The target is the periplasmic component of a mercuric transport system from Pseudomonadota. Its binding site spans strand residues, a loop leading into a helix, and the C-terminal tail.

Target sequence: MKIKWAAMVLLFFGSVTSYAAEADQTVVFDVQKMTCATCPIAVRTAIRRVDGVKSVRVSFEDKSAVVTFDPSTTSTAVIAKASTDVGFPATARVSE

Starting nanobody (VHH): QVQLQESGGGLVQAGGSLRLSCAASGNTSNILTMGWYRQAPGKERELVAGITSGGSTNYADSVKGRFTISRDNAKNTVYLQMNSLKPEDTAVYYCAVELPGPSILYIVTMYWGQGTQVTVSS

A model of the two together, with the target as the first chain:
Amino acid sequence: MKIKWAAMVLLFFGSVTSYAAEADQTVVFDVQKMTCATCPIAVRTAIRRVDGVKSVRVSFEDKSAVVTFDPSTTSTAVIAKASTDVGFPATARVSE
Amino acid sequence: QVQLQESGGGLVQAGGSLRLSCAASGNTSNILTMGWYRQAPGKERELVAGITSGGSTNYADSVKGRFTISRDNAKNTVYLQMNSLKPEDTAVYYCAVELPGPSILYIVTMYWGQGTQVTVSS
């Protein structure tokens, strides 16, 4: 009975120090003009250089990139621009 | 739901300045990015400036050094200070905010303001 109360106090201290507002986002981007088998390398490289990008998976077959990123550091617009600037226009999938 | 209220547009002579404001209200606790887009007649909508919750900024190349984005997180308000305005800056300017979408869909949710006209005369 006393041990359970001490554990509850420790949990309260732990919960004060962490917030989920900075959770990574994973978003699919549609990527245009990927017409060659090696085009995914250029797209992946450009997106990977963006500060805050954690991972990139580019699919030639699906004409898409799946990107995981820190939303406090970067945004879908910055990531899309990185691919667009190297010749592969990209747009994040959105809802309204 | 998030509602956006833009203000500060208008007519200004070339070389002049304007300050746009956009206040977000409603369910605002999850806003990731706030920003400004513009659309001139016959052109596609383009990003002008964006700012993340962490304060990281980005700008279109055509406005770097002339425009400054800032945000007041306590008021959920984003500002665009536009200096050294040129006729080519003439457009409807839209406030936009980005929120997380459903995680299993790998998307984001976007809300848009109704737009405010900026006209720069020569």

All structures and outcomes here are computed by a structure prediction model rather than measured, so real binding may differ. Numbering is sequential along each chain, and residues belong to the binder unless assigned to the target. Each trial is compared with the current lead, initially the starting nanobody.

## Trial 1

Problem: What does S56L in CDR2 do?

Solution: It ranks lower. Leu56 still touches target Thr73 but lacks the hydroxyl that bonded to its backbone, and Met110 loses a backbone hydrogen bond with target Ser95. Whether either loss is responsible is unclear.

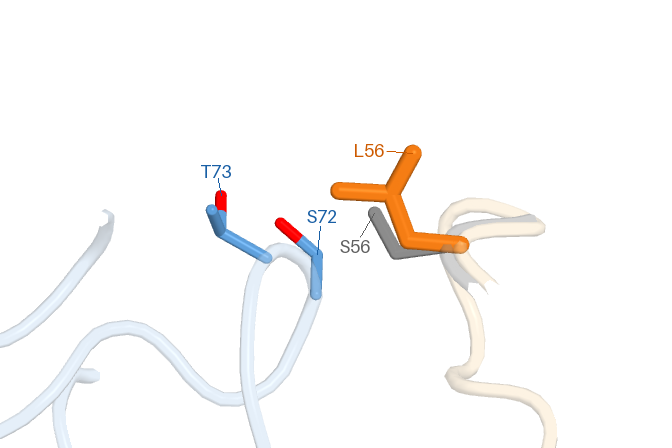
S56L, with the old side chain in gray, the new in orange, and target Ser72 and Thr73 in blue. Throughout, dashed lines are the polar contacts of just the one model drawn; the description keeps to bonds found in a majority of the models.

## Trial 2

Problem: How does T109L in CDR3 fare?

Solution: It outperforms the starting design in silico and becomes the current lead. Thr109 hydrogen-bonds to target Ser95, whereas leucine only grazes that residue, and some packing against target Thr73 and Thr76 disappears elsewhere. These contacts do not explain the gain.

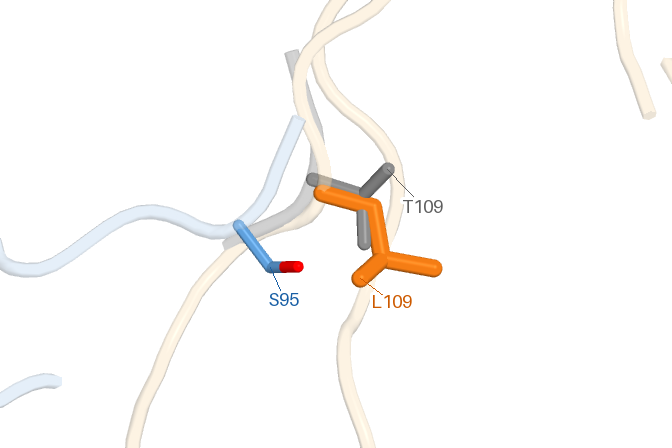
T109L beside target Ser95.

## Trial 3

Problem: What follows from G54N in CDR2?

Solution: The substitution is predicted to weaken binding. Gly54 shares a backbone-to-backbone hydrogen bond with target Ser72, which Asn54 replaces with a side-chain bond and packing. Framework Trp112 also trades its hydrogen bond to target Glu96 for packing. Glycine may allow a backbone shape that suits the target loop.

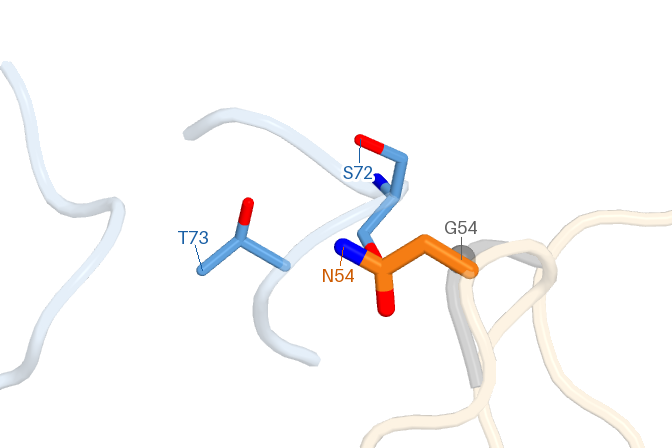
G54N near target Ser72 and Thr73.

## Trial 4

Problem: How does T52Y in CDR2 compare?

Solution: It ranks far lower, and the binder can no longer be placed reliably. Thr52 hydrogen-bonds to the backbone of target Ser72 and rests against target Ser72 and Thr74. Tyrosine is probably too large here, with its hydroxyl too distant to make the same bond.

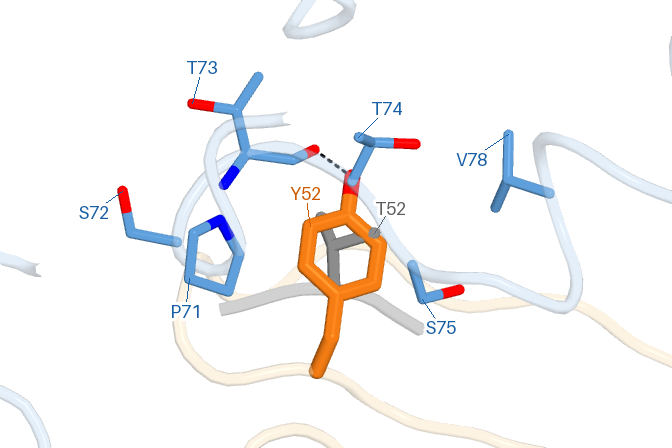
T52Y with target Pro71 through Ser75 and Val78.

## Trial 5

Problem: What happens with S56R in CDR2 plus I107K in CDR3?

Solution: The ranking hardly moves, and neither is kept. Arg56 exchanges the bond to target Thr73 for packing and forms a salt bridge with target Asp51. Lys107 keeps isoleucine's contact with target Arg93 and adds target Val94 and Ser95. Lost hydrogen bonds from Met110 and Trp112 to the target's tail may offset these gains.

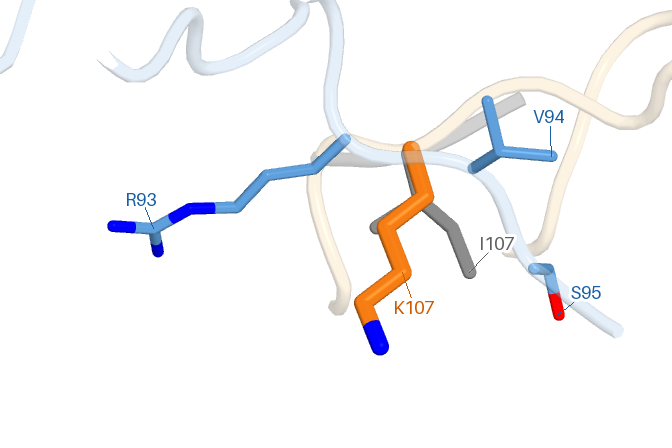
I107K alongside target Arg93, Val94 and Ser95.

## Trial 6

Problem: What is the effect of Y106S in CDR3?

Solution: Predicted binding is about the same, and tyrosine stays. Its ring lies against target Thr26, Val27, Val28 and Val66. Serine gives up the packing on the last two but retains the backbone hydrogen bond with target Val28, suggesting that the main chain matters more than the ring.

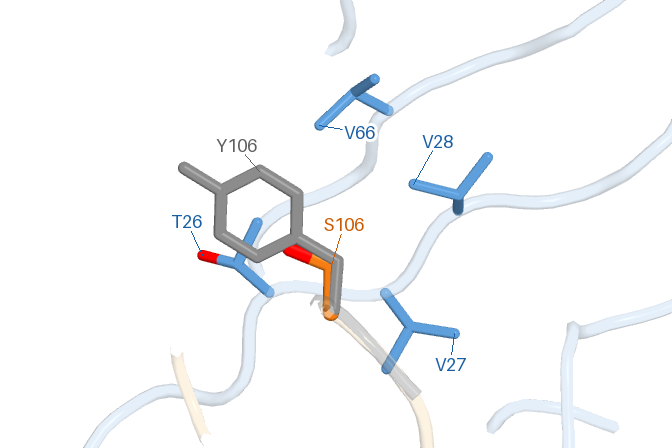
Y106S facing target Thr26, Val27, Val28 and Val66.

## Trial 7

Problem: Where does S56F in CDR2 rank?

Solution: It comes out roughly level and is not adopted. Phe56 leans on target Thr73 instead of bonding to its backbone, while Trp112 gains packing on target Glu96. The serine's hydrogen bond therefore looks dispensable in the current lead.

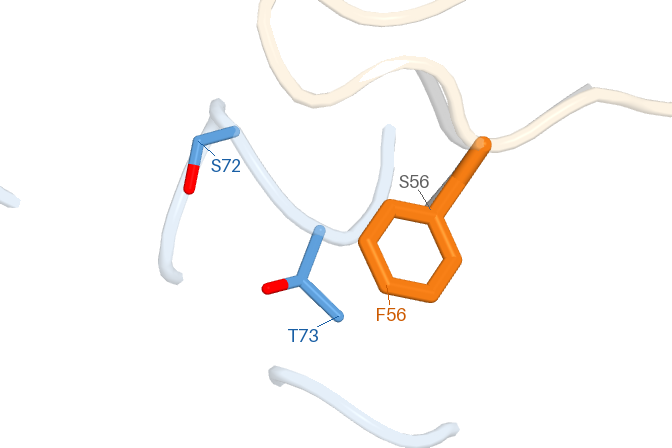
S56F next to target Ser72 and Thr73.

## Trial 8

Problem: How do T33R in CDR1 and V108Y in CDR3 fare together?

Solution: They underperform badly in silico, leaving no dependable model of the complex. In the current lead, Thr33 just brushes target Ser75, while Val108 touches target Val94 and pairs its backbone with target Arg93 and Ser95. Either larger side chain could crowd the interface, but their effects cannot be separated.

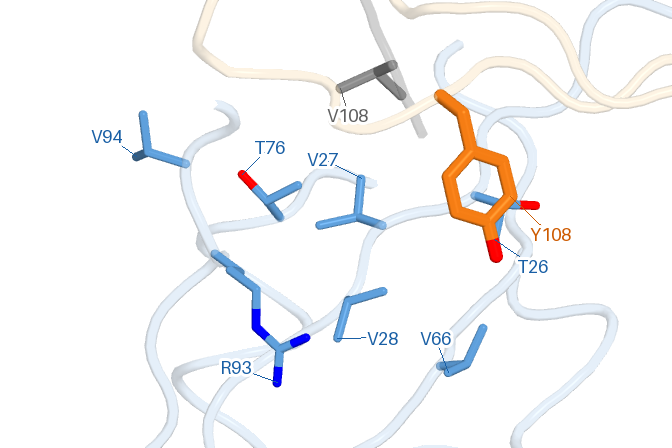
V108Y amid target residues including Val27, Thr76, Arg93 and Val94.

## Trial 9

Problem: What comes of G54H in CDR2 with P100N in CDR3?

Solution: The pair is predicted to weaken binding greatly. His54 touches target Ser72 without glycine's backbone bond, and Asn100 retains little of proline's contact with target Gln25. Glycine and proline both shape loops, so either replacement might disturb the fit.

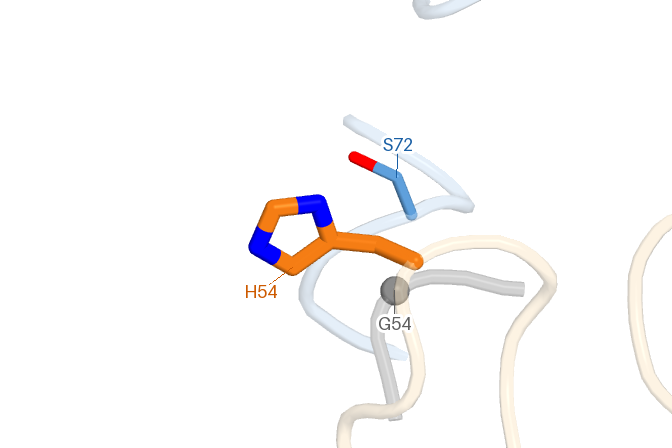
G54H beside target Ser72.

## Trial 10

Problem: What does Y106L in CDR3 do?

Solution: It performs much like the current lead in silico and is set aside. Leucine no longer reaches target Val66 but preserves the packing along target Thr26 to Val28 and the backbone bond to the latter. Again, an aromatic ring appears optional.

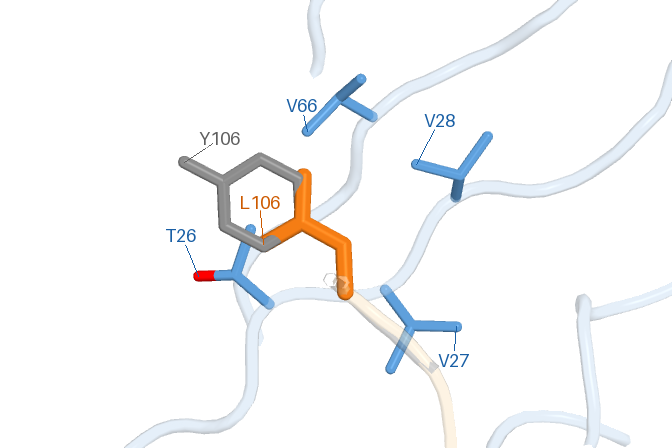
Y106L with target Thr26, Val27, Val28 and Val66.

## Trial 11

Problem: How does G54Y in CDR2 compare?

Solution: This variant ranks much lower. Tyr54 lies against target Tyr19 and Ser72, but the main-chain hydrogen bond with the latter is gone. Asparagine and histidine lose it too, which supports the inference that a close backbone approach is worth more here than added surface.

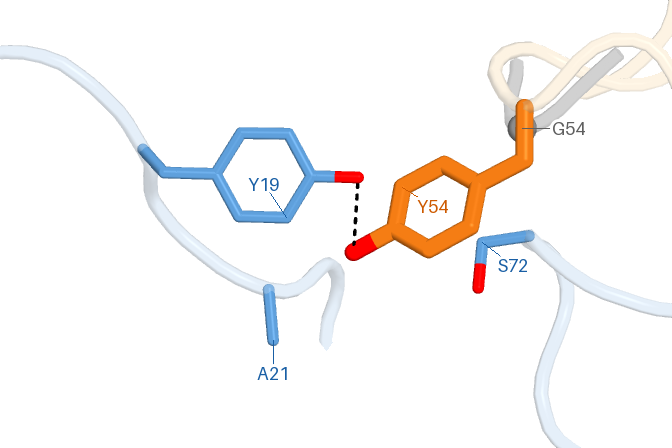
G54Y near target Tyr19, Ala21 and Ser72.

## Trial 12

Problem: What happens with L32V in CDR1 plus Y106K in CDR3?

Solution: Predicted binding is essentially unchanged, so the current lead stands. The shorter Val32 keeps leucine's contact with target Pro71 but loses target Gln25. Lys106 loses target Val66 yet holds the backbone bond and packing along target Thr26 to Val28, plausibly using the hydrocarbon part of its side chain.

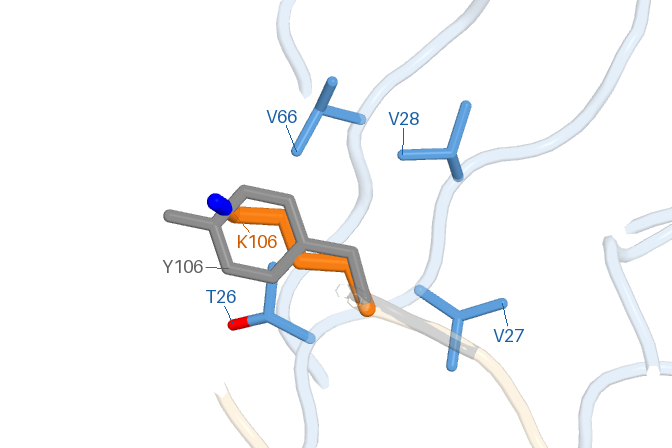
Y106K alongside target Thr26, Val27, Val28 and Val66.

## Trial 13

Problem: How do Y106F and V108L, both in CDR3, fare?

Solution: Together they are predicted to strengthen binding, and both join T109L in the current lead. Phe106 preserves tyrosine's contacts without the hydroxyl. Leu108 keeps the backbone bonds to target Arg93 and Ser95 but shifts its packing from target Val94 to target Val27, while Met110 picks up target Val94. A better hydrophobic fit is plausible, though neither substitution can be credited alone.

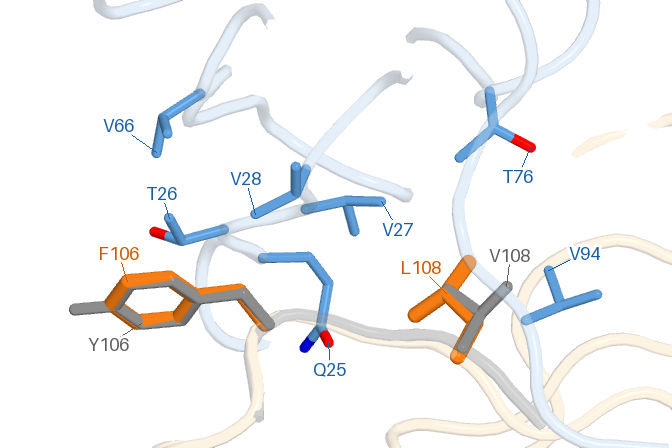
Y106F and V108L with target residues including Val27, Val28, Val66 and Val94.

## Trial 14

Problem: What follows from L32E in CDR1 with P100H in CDR3?

Solution: The design ranks far lower, and its position on the target becomes uncertain. Leu32 and Pro100 both rest on target Gln25, with Leu32 also meeting target Pro71. A charge or a polar ring could spoil this packing, but the trial cannot say which matters.

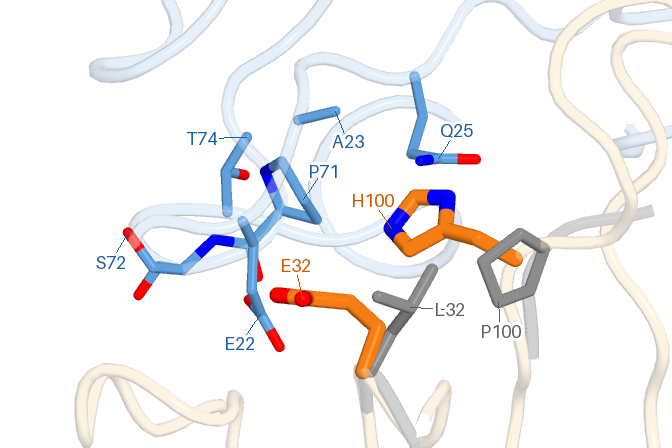
L32E and P100H, laid onto the earlier design's pose, near target Glu22, Gln25 and Pro71.

## Trial 15

Problem: What is the effect of L108Y in CDR3?

Solution: It underperforms in silico. Tyr108 maintains the backbone bonds but leaves target Val27 for target Thr76, Ala92, Arg93 and Val94. Wider contact need not mean a better fit, and leucine's shape probably suits this space more closely than a rigid ring.

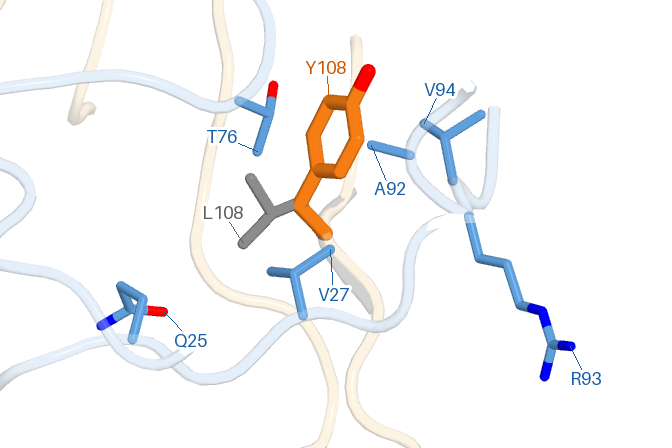
L108Y among target residues including Val27, Thr76, Ala92 and Val94.

## Trial 16

Problem: Where does G54R in CDR2 with F106I in CDR3 rank?

Solution: The combination ranks lower. Arg54 touches target Ser72 but forfeits the backbone bond. Ile106 loses target Val27 while keeping phenylalanine's other contacts. Earlier trials make position 54 the likelier cause, although neither substitution is tested alone.

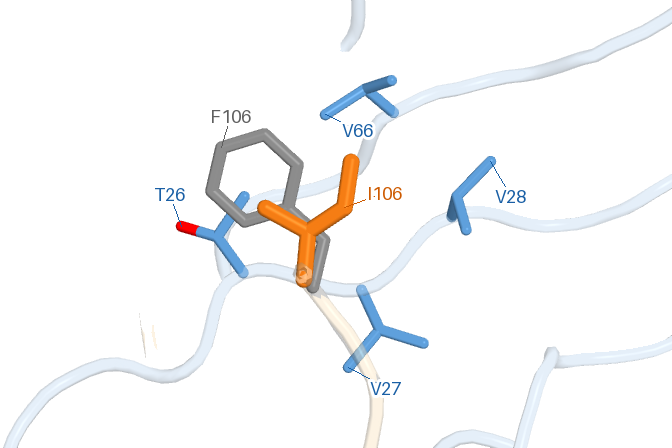
F106I facing target Thr26, Val27, Val28 and Val66.

## Trial 17

Problem: What comes of L32I in CDR1 plus T52D in CDR2?

Solution: Binding is predicted to weaken sharply, and no trustworthy arrangement emerges. Aspartate would put a negative charge where threonine's hydroxyl bonds to the backbone of target Ser72. Isoleucine's different branching could also upset leucine's fit against target Gln25 and Pro71, so the cause remains open.

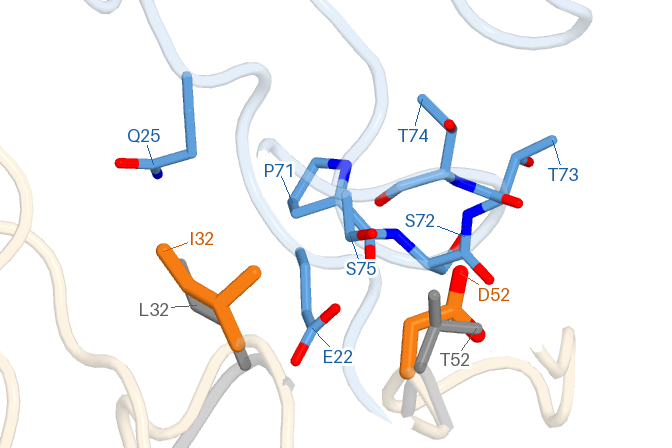
T52D and L32I, laid onto the earlier design's pose, near target Gln25, Pro71, Ser72 and Thr74.

## Trial 18

Problem: What does L108E in CDR3 do?

Solution: It underperforms severely in silico, with no reliable placement of the binder. Leucine offers target Val27 a nonpolar surface, whereas glutamate would probably have to bury a charge there, shedding water at considerable cost.

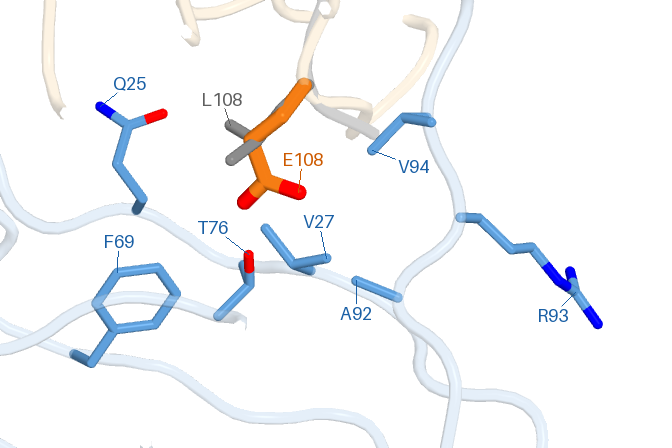
L108E, laid onto the earlier design's pose, near target Val27, Phe69, Thr76 and Val94.

## Trial 19

Problem: How does L32F in CDR1 fare?

Solution: It ranks far lower. Phe32 meets target Gln25 and Pro71 just as leucine does, and Leu108 gains contact with target Thr76. The ring may be too bulky, but the contacts do not account for the drop.

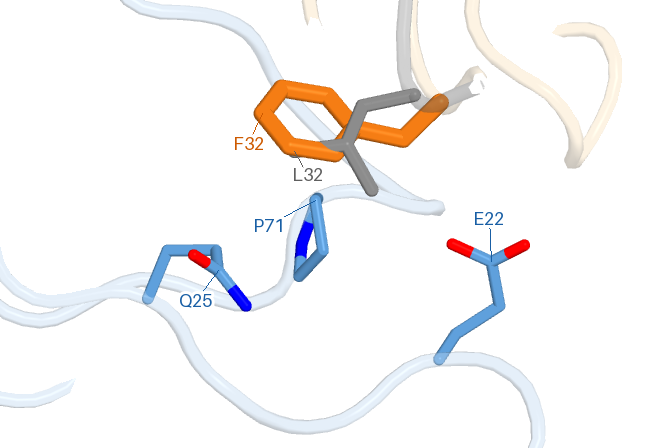
L32F beside target Glu22, Gln25 and Pro71.

## The resulting design

The best design carries Y106F, V108L and T109L. It ranks higher than the starting nanobody, and its interface is predicted with confidence.

Final sequence: QVQLQESGGGLVQAGGSLRLSCAASGNTSNILTMGWYRQAPGKERELVAGITSGGSTNYADSVKGRFTISRDNAKNTVYLQMNSLKPEDTAVYYCAVELPGPSILFILLMYWGQGTQVTVSS

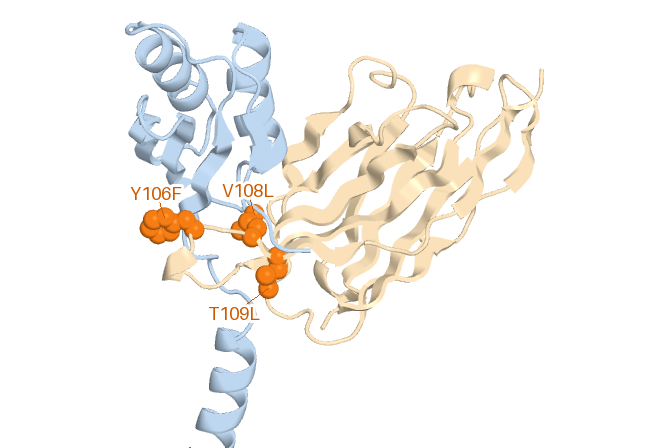
The whole final complex, with the target in pale blue, the binder in pale orange, and side chains that differ from the start as orange spheres.

The predictions favor a binder that meets this target backbone to backbone. In CDR3, position 106 pairs with target Val28, and positions 108 and 110 pair with the target's tail. Position 106 accepts varied side chains, while 108 appears to prefer an aliphatic one, with Phe106 and Leu108 the best combination tried. Leucine is favored over threonine at 109, for reasons the contacts leave unclear.

Against the target loop around Ser72, the predictions favor glycine at 54 and the small, hydroxyl-bearing threonine at 52. Position 56 is more permissive, although leucine ranks lower there. A modest aliphatic residue at 32 suits target Pro71, and Thr33 and Pro100 are prudent to retain, though they are tested only in paired substitutions. The changes to avoid are a side chain at 54, an aromatic ring at 32 or 52, and tyrosine or especially glutamate at 108.